# Mutating a minibinder against a bacterial isochorismatase-like domain-containing protein

Target sequence: MKPRINAKRAAVLVLDVQNDLVQITPRIKENRILENIAAVIAAARRRRVPVIHITASVRGDFLDIPRDNPLWDGLRKSRQLIFGTRGAAIHRKVRPLKNELVLNKTCVDPFLTTNLGQALQNHDVNAVILTGLWTNWVVEATARHASDMGYRVFIARECVASNTAENHEFAINHILPTICYVVGVKDVLSALR

Starting binder sequence: SEADYDAALAEFLRVRDRFPDDEDAVMDAFKRLTRAGVNAGNEEALSWFRIVWGPGFNEEDWR

Modelled complex:
């Protein structure tokens, strides 16, 4: 069964599609992940559906992230996702327009350290279409949070990828279908016509 | 060593910034960084590599 996406109440979220993450995500080119995301963004723009870009980036002095945390300690030591670096920049294939929101977070879940919730309310949104990296990280966290808040959540499966196939497949097949609608990119494009 | 790790990190960041469209060069530099992190025994750096390479990450494979 394919649930209907109401474009008038939808927003597309482009989650953490940043150079540092793209460059270390396997099969992103083979599976045309960036091209599929770009197609969804283009369709949303033509349909005047809000496109909201989320980035994860941290201060070079690391004052805005915790210590004694495996994720943040690792990122600190590897100097990835540092604000203002090319590594933290949004990938050029999904480059935001000037009139599109870009919200930066210092955690995995975008609702916690950004105005995403307010932005969705201001655009009268009750459905979110999730795209980005990584499937079992920001995509799953956003899906869980938005589902708990009562949003209709849609995942375009060809628009998400993760660090390993195993992590991606577990999230996309066993977790995400229980809390949201995992759909094909063609379903999203059709809804955004 | 930590000095070897720091040199591998500087090289990775240089390649990332100067050759961003050369996916093979960036991945090769990242693999060298992973190896340097393993050889240095840097637990904070290894924390990132365990996440990136996944639960099958085995330090012996990177020596």
């Amino acid at each position: 069964m394919k649930p209907r996406i109401n474009a008038k109440r939808a927003a597309v979220l482009v989650l953490d599609v940043q150079n540092d993450l793209v460059q270390i995500t396997p099969r992103i080119k083979e599976n045309r992940i960036l091209e599929n995301i770009a197609a969804v963004i283009a369709a949303a723009r033509r349909r005047r559906v809000p496109v909201i870009h989320i980035t994860a980036s941290v201060r070079g002095d690391f004052l805005d992230i915790p210590r004694d945390n495996p994720l943040w300690d690792g990122l600190r030591k590897s100097r990835q996702l540092i604000f203002g670096t090319r590594g933290a920049a949004i990938h050029r294939k999904v480059r935001p327009l000037k009139n599109e929101l870009v919200l930066n977070k210092t955690c995995v879940d975008p609702f916690l350290t950004t105005n995403l919730g307010q932005a969705l309310q201001n655009h009268d949104v009750n459905a979110v279409i999730l795209t980005g990296l990584w499937t079992n990280w920001v995509v799953e966290a956003t899906a869980r949070h938005a589902s708990d808040m009562g949003y209709r959540v849609f995942i375009a499966r060809e628009c998400v990828a993760s660090n390993t196939a195993e992590n991606h497949e577990f999230a996309i097949n066993h977790i995400l279908p229980t809390i949201c609608y995992v759909v094909g990119v063609k379903d999203v494009l059709s809804a955004l016509r | 060593s930590e000095a070897d790790y720091d040199a591998a990190l500087a090289e990775f960041l240089r390649v990332r910034d100067r050759f961003p469209d050369d996916e093979d060069a960036v991945m090769d530099a990242f693999k060298r960084l992973t190896r340097a992190g393993v050889n240095a025994g840097n637990e904070e750096a290894l924390s990132w590599f365990r996440i990136v390479w996944g639960p099958g990450f085995n330090e012996e494979d990177w020596r």

Nothing here is measured: the structures are computational predictions, and each outcome is calculated from the modelled interface.

## Helices 1 and 3 against the target

The first candidate is Y5L. In the binder's helix 1, Y5 lies against target K77 and hydrogen-bonds to its backbone. Predicted affinity is essentially unchanged, so the starting design remains the incumbent, the design to beat. Leucine still touches K77 without making the hydrogen bond, which suggests that the bond is dispensable in this setting.

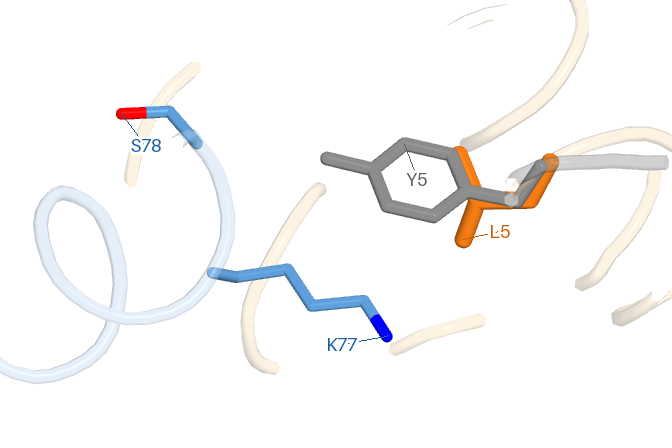
Y5L beside target K77 and S78, with the old side chain in gray, the new one in orange and target residues in blue. Only one of the repeated predictions is pictured each time, with dashes for its possible hydrogen bonds; the text follows the consensus of the predictions, so the two can differ.

I51L alters a helix 3 residue that nestles among target L71, W134 and W137, with a backbone hydrogen bond to N163. This candidate comes out behind in the prediction. Leucine keeps the tryptophans and the bond but loses L71, while nearby binder W48 loses its contacts with target I24, Q80 and W134. The two side chains are similarly hydrophobic, so isoleucine's shape probably fits the patch better.

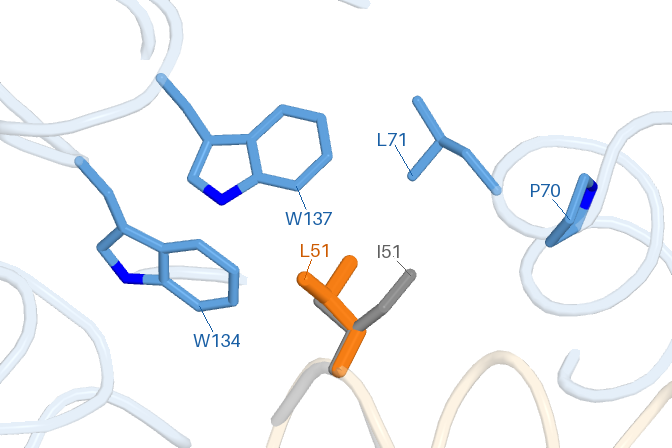
I51L among target P70, L71, W134 and W137.

R18Y replaces a helix 1 arginine that has no lasting contact with the target. The predicted effect is neutral. Tyrosine only grazes target R86, so the position seems too peripheral for the ring to matter.

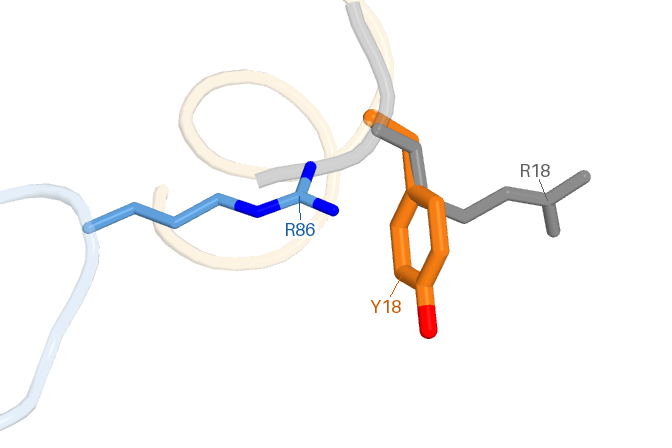
R18Y near target R86.

Next door, D17E lengthens an acid whose backbone hydrogen-bonds to target R86. Predicted affinity falls. Glutamate keeps that bond, and both it and binder P20 now rest against R86, but binder W48 loses its hydrogen bond to target Q80. That distant loss may contribute, since the local contacts alone would suggest a gain.

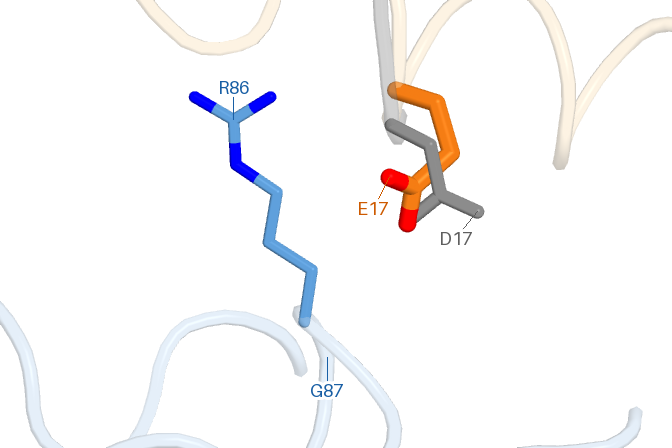
D17E alongside target R86 and G87.

In helix 3, S47V changes a small polar residue that sits against target P70. The mutation is predicted to diminish binding sharply. Valine still meets P70, and elsewhere binder Y5 stops leaning on target K77. The contacts do not explain so large a drop, though a branched side chain may be awkward in this stretch of helix.

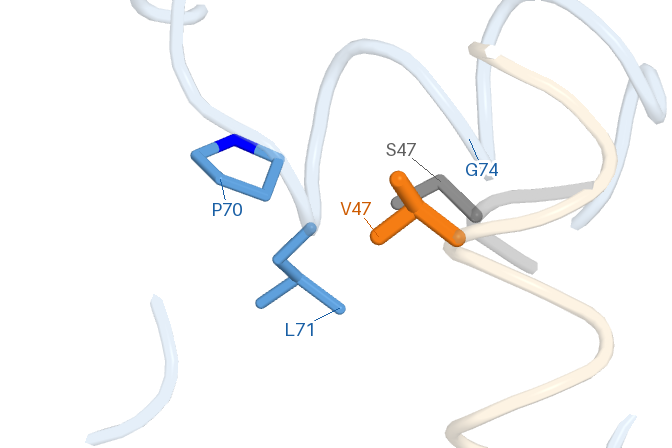
S47V facing target P70, L71 and G74.

R16V removes a helix 1 arginine that forms a salt bridge with target D20 and lies against G87. The result is a poorer predicted binder. Valine touches target Q23 and makes a backbone hydrogen bond to R86, but reaches neither former partner. The lost charge pair is the likely cost, as a short nonpolar side chain cannot stand in for it.

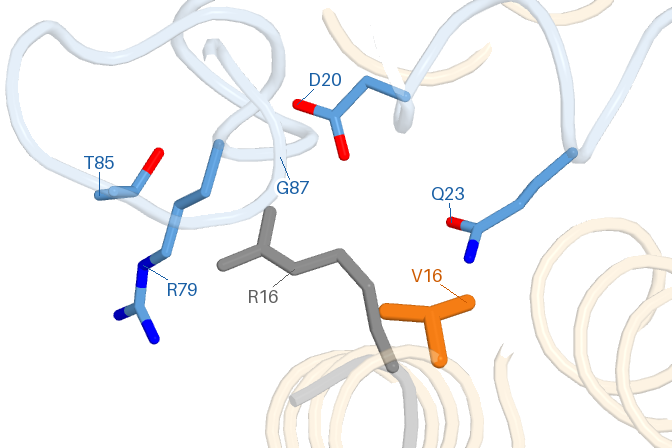
R16V with target D20, Q23, R79, T85 and G87.

E44D shortens a helix 3 acid that touches target D73 and K77, holding its negative charge close to that of D73. It comes out ahead in the prediction and becomes the incumbent. Aspartate keeps both neighbours, and a hydrogen bond appears between its backbone and that of target G74, although binder W48 sits less snugly against target I24, S78 and Q80. The like charges remain close, so relief of repulsion is a doubtful explanation; the shorter side chain may instead let the backbones approach.

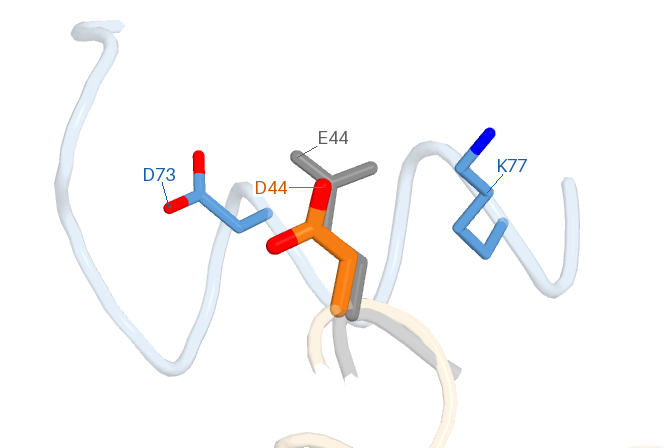
E44D next to target D73 and K77.

## Around target K77, R86 and I24

With E44D carried forward, Y5F strips the hydroxyl from the tyrosine that lies on target K77 and bonds to its backbone. Predicted affinity falls steeply. The ring still touches K77, but the hydrogen bond is gone, as is one from the backbone of binder P20 to target Q23. Leucine gave up the K77 bond harmlessly, so the hydroxyl cannot be the whole story. Perhaps a rigid ring needs that anchor, or the bond matters more after E44D.

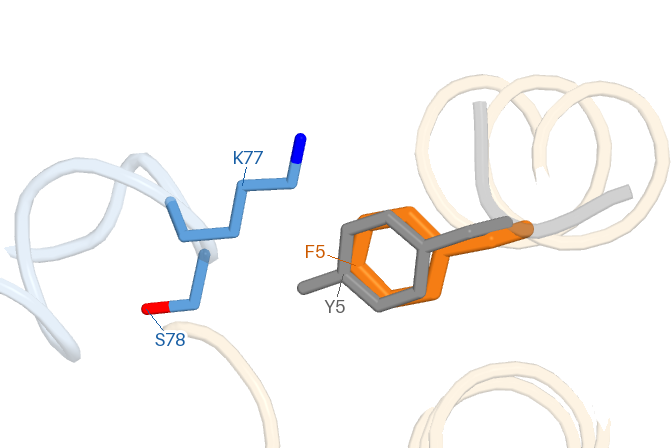
Y5F against target K77 and S78.

D17Q puts a longer, neutral amide at the position whose backbone bonds to target R86. The predicted effect is strongly negative. That bond survives, but binder F12 loses touch with target Q80, binder W48 no longer hydrogen-bonds to Q80, and binder A45 leaves target K77. Since glutamate also fell behind, extra length seems unwelcome here, and removing the negative charge near an arginine may add to the cost.

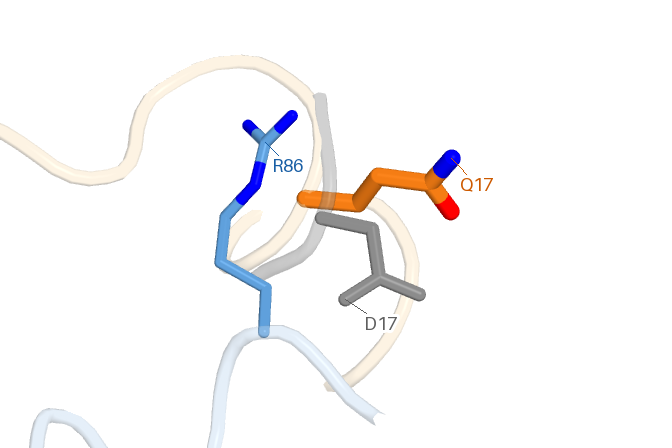
D17Q beside target R86.

V52A trims a helix 3 valine that contacts target I24 and makes a backbone hydrogen bond to N163. This is a far poorer predicted binder. Alanine keeps the bond but no longer reaches I24, and binder W48 again loses its bond to target Q80. Salt bridges gained elsewhere do not rescue it, which suggests that valine's hydrophobic bulk is important.

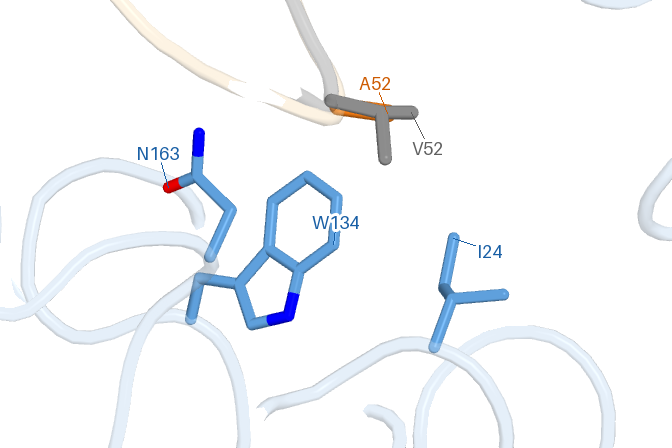
V52A with target I24, W134 and N163.

Y5W offers a larger ring in place of the tyrosine that touches and hydrogen-bonds to target K77. It comes out behind the incumbent in the prediction. Like phenylalanine, tryptophan stays on K77 without the bond, and binder P20 loses its link to target Q23. This fits the idea that an aromatic ring works best here when a hydroxyl anchors it.

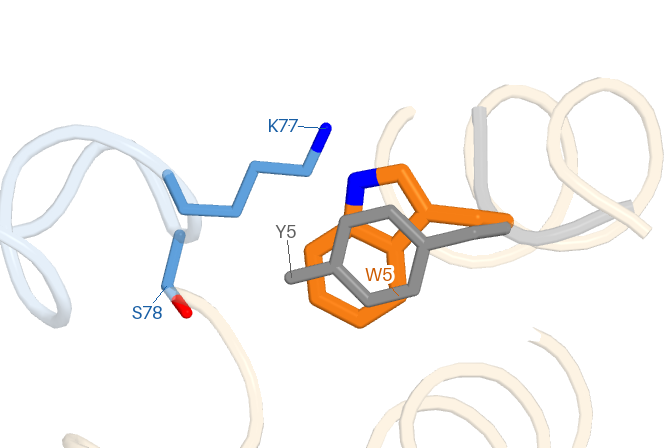
Y5W by target K77 and S78.

## The binder's loops and the N-terminal part of helix 1

N42D places a negative charge in the loop before helix 3, where asparagine only brushes target K77. The mutation is predicted to boost binding, and it joins E44D in the incumbent. Aspartate forms a salt bridge with K77, and binder E2 regains a bridge to the same lysine. Because the side chain hardly changes in size or shape, charge complementarity is the likely reason.

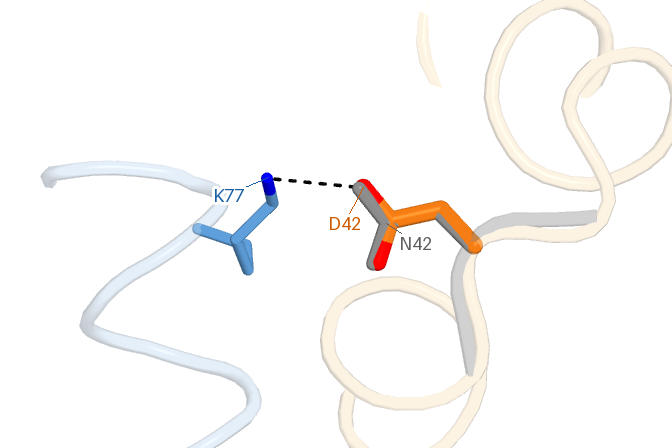
N42D and target K77.

D6N makes the opposite exchange, acid to amide, at a helix 1 position with no persistent target partner. The prediction hardly moves, and the mutation is not kept. Asparagine finds no partner either. Binder E2 loses its bridge to target K77 and binder L13 parts from target R79, apparently at little cost.

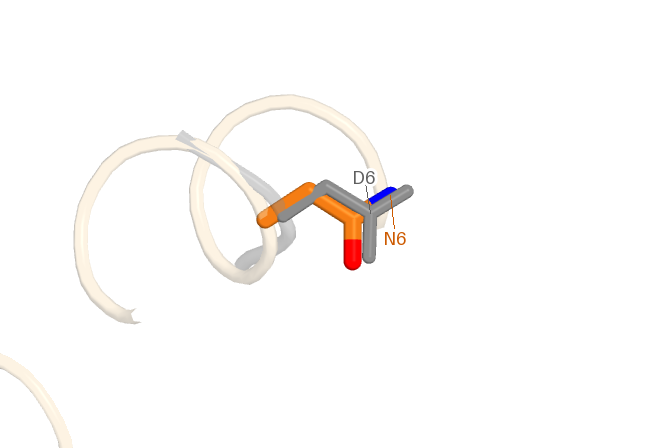
D6N, with no target residue close enough to be drawn.

P20I replaces the proline in the loop after helix 1, whose backbone hydrogen-bonds to target Q23. Predicted affinity rises, making this candidate the incumbent. Isoleucine preserves the bond and settles against target N19 and R86. Polar residues also offer carbon surface, especially along an arginine's stem, and covering it plausibly explains the gain, though a freer backbone could also help.

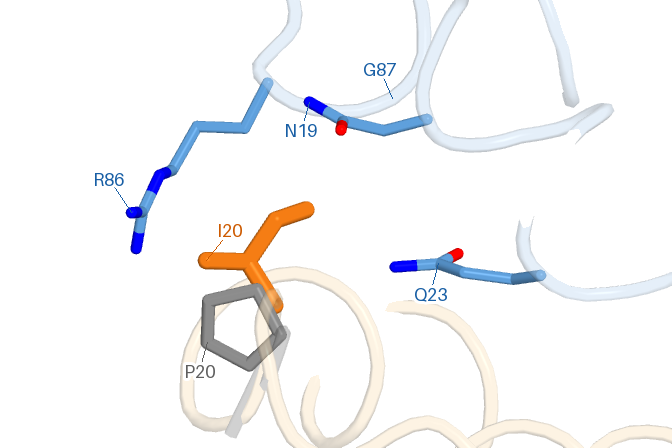
P20I amid target N19, Q23, R86 and G87.

E2D shortens the helix 1 glutamate that pairs with target K77. This candidate runs level with the incumbent in the prediction and is set aside. Aspartate has no stable target contact, so the bridge seems expendable, perhaps because binder D42 already serves that lysine.

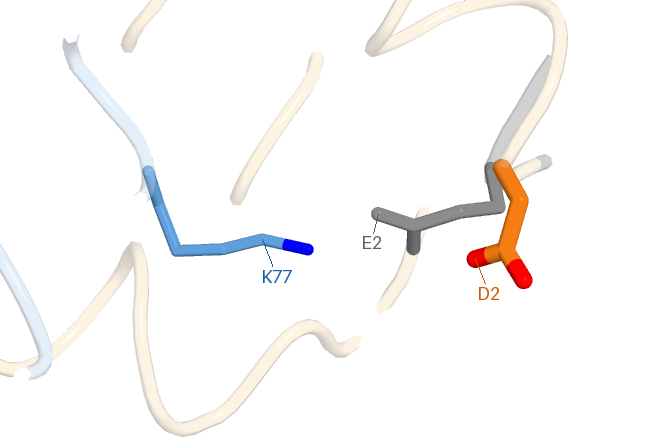
E2D near target K77.

L9Y enlarges a helix 1 leucine resting on target S78 and R79. In the prediction it comes out far behind. Tyrosine keeps both neighbours and adds a hydrogen bond to the R79 backbone, but binder L13 loses R79, and binder W48 loses target L71 and W134. The bulky ring probably gains its bond at the expense of the surrounding hydrophobic fit.

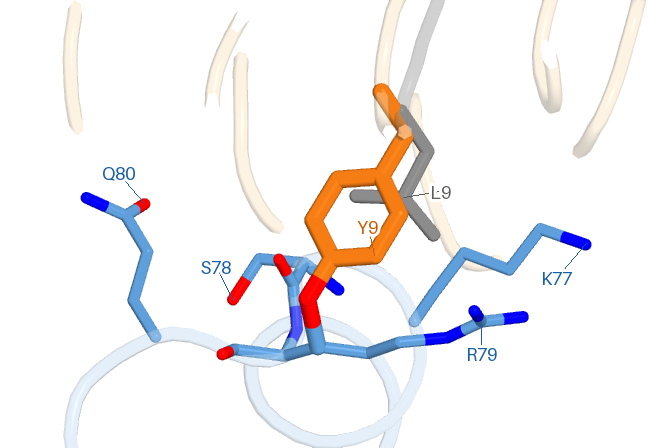
L9Y along target K77, S78, R79 and Q80.

## The whole interface

The best design is P20I+N42D+E44D, a far better predicted binder than the start, with a confidently modelled interface.

Final binder sequence: SEADYDAALAEFLRVRDRFIDDEDAVMDAFKRLTRAGVNAGDEDALSWFRIVWGPGFNEEDWR

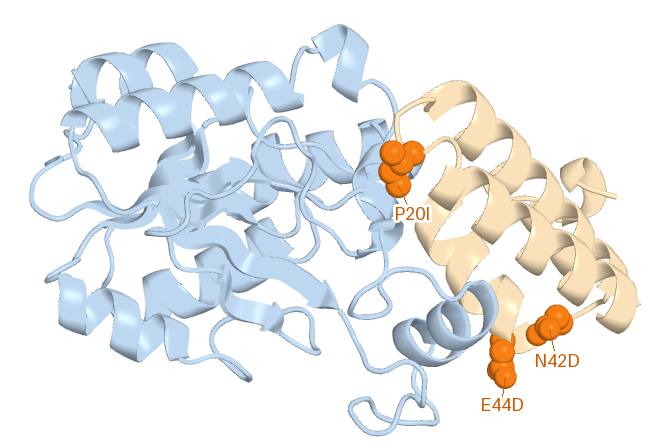
The final complex, with the target in pale blue, the binder in pale orange and the side chains of P20I+N42D+E44D as orange spheres.

The predictions favor a closely fitted hydrophobic face on the binder's helix 3. W48, never itself mutated, lies against target L71, G74, L75 and W134 and hydrogen-bonds to Q80. Beside it, isoleucine is preferred to leucine at binder position 51, against target L71 and W137, and valine to alanine at 52, against target I24. Small polar side chains suit the nearby binder positions: serine at 47 by target P70, and aspartate at 44 by target D73.

Around that face, the models favor binder R16 pairing with target D20, binder D42 pairing with target K77, and binder I20 covering target N19 and R86. Helix 1 does best with a short acid at 17 and leucine at 9. Tyrosine suits position 5, where leucine was tolerated in the starting design. Binder positions 2, 6 and 18 are indifferent to the mutations tried.

The predictions argue against other aromatic rings at 5, a bulky ring at 9, longer side chains at 17 and valine at 16 or 47. They also caution against judging a mutation by its new contacts alone, since a local gain can come with a poorer fit elsewhere.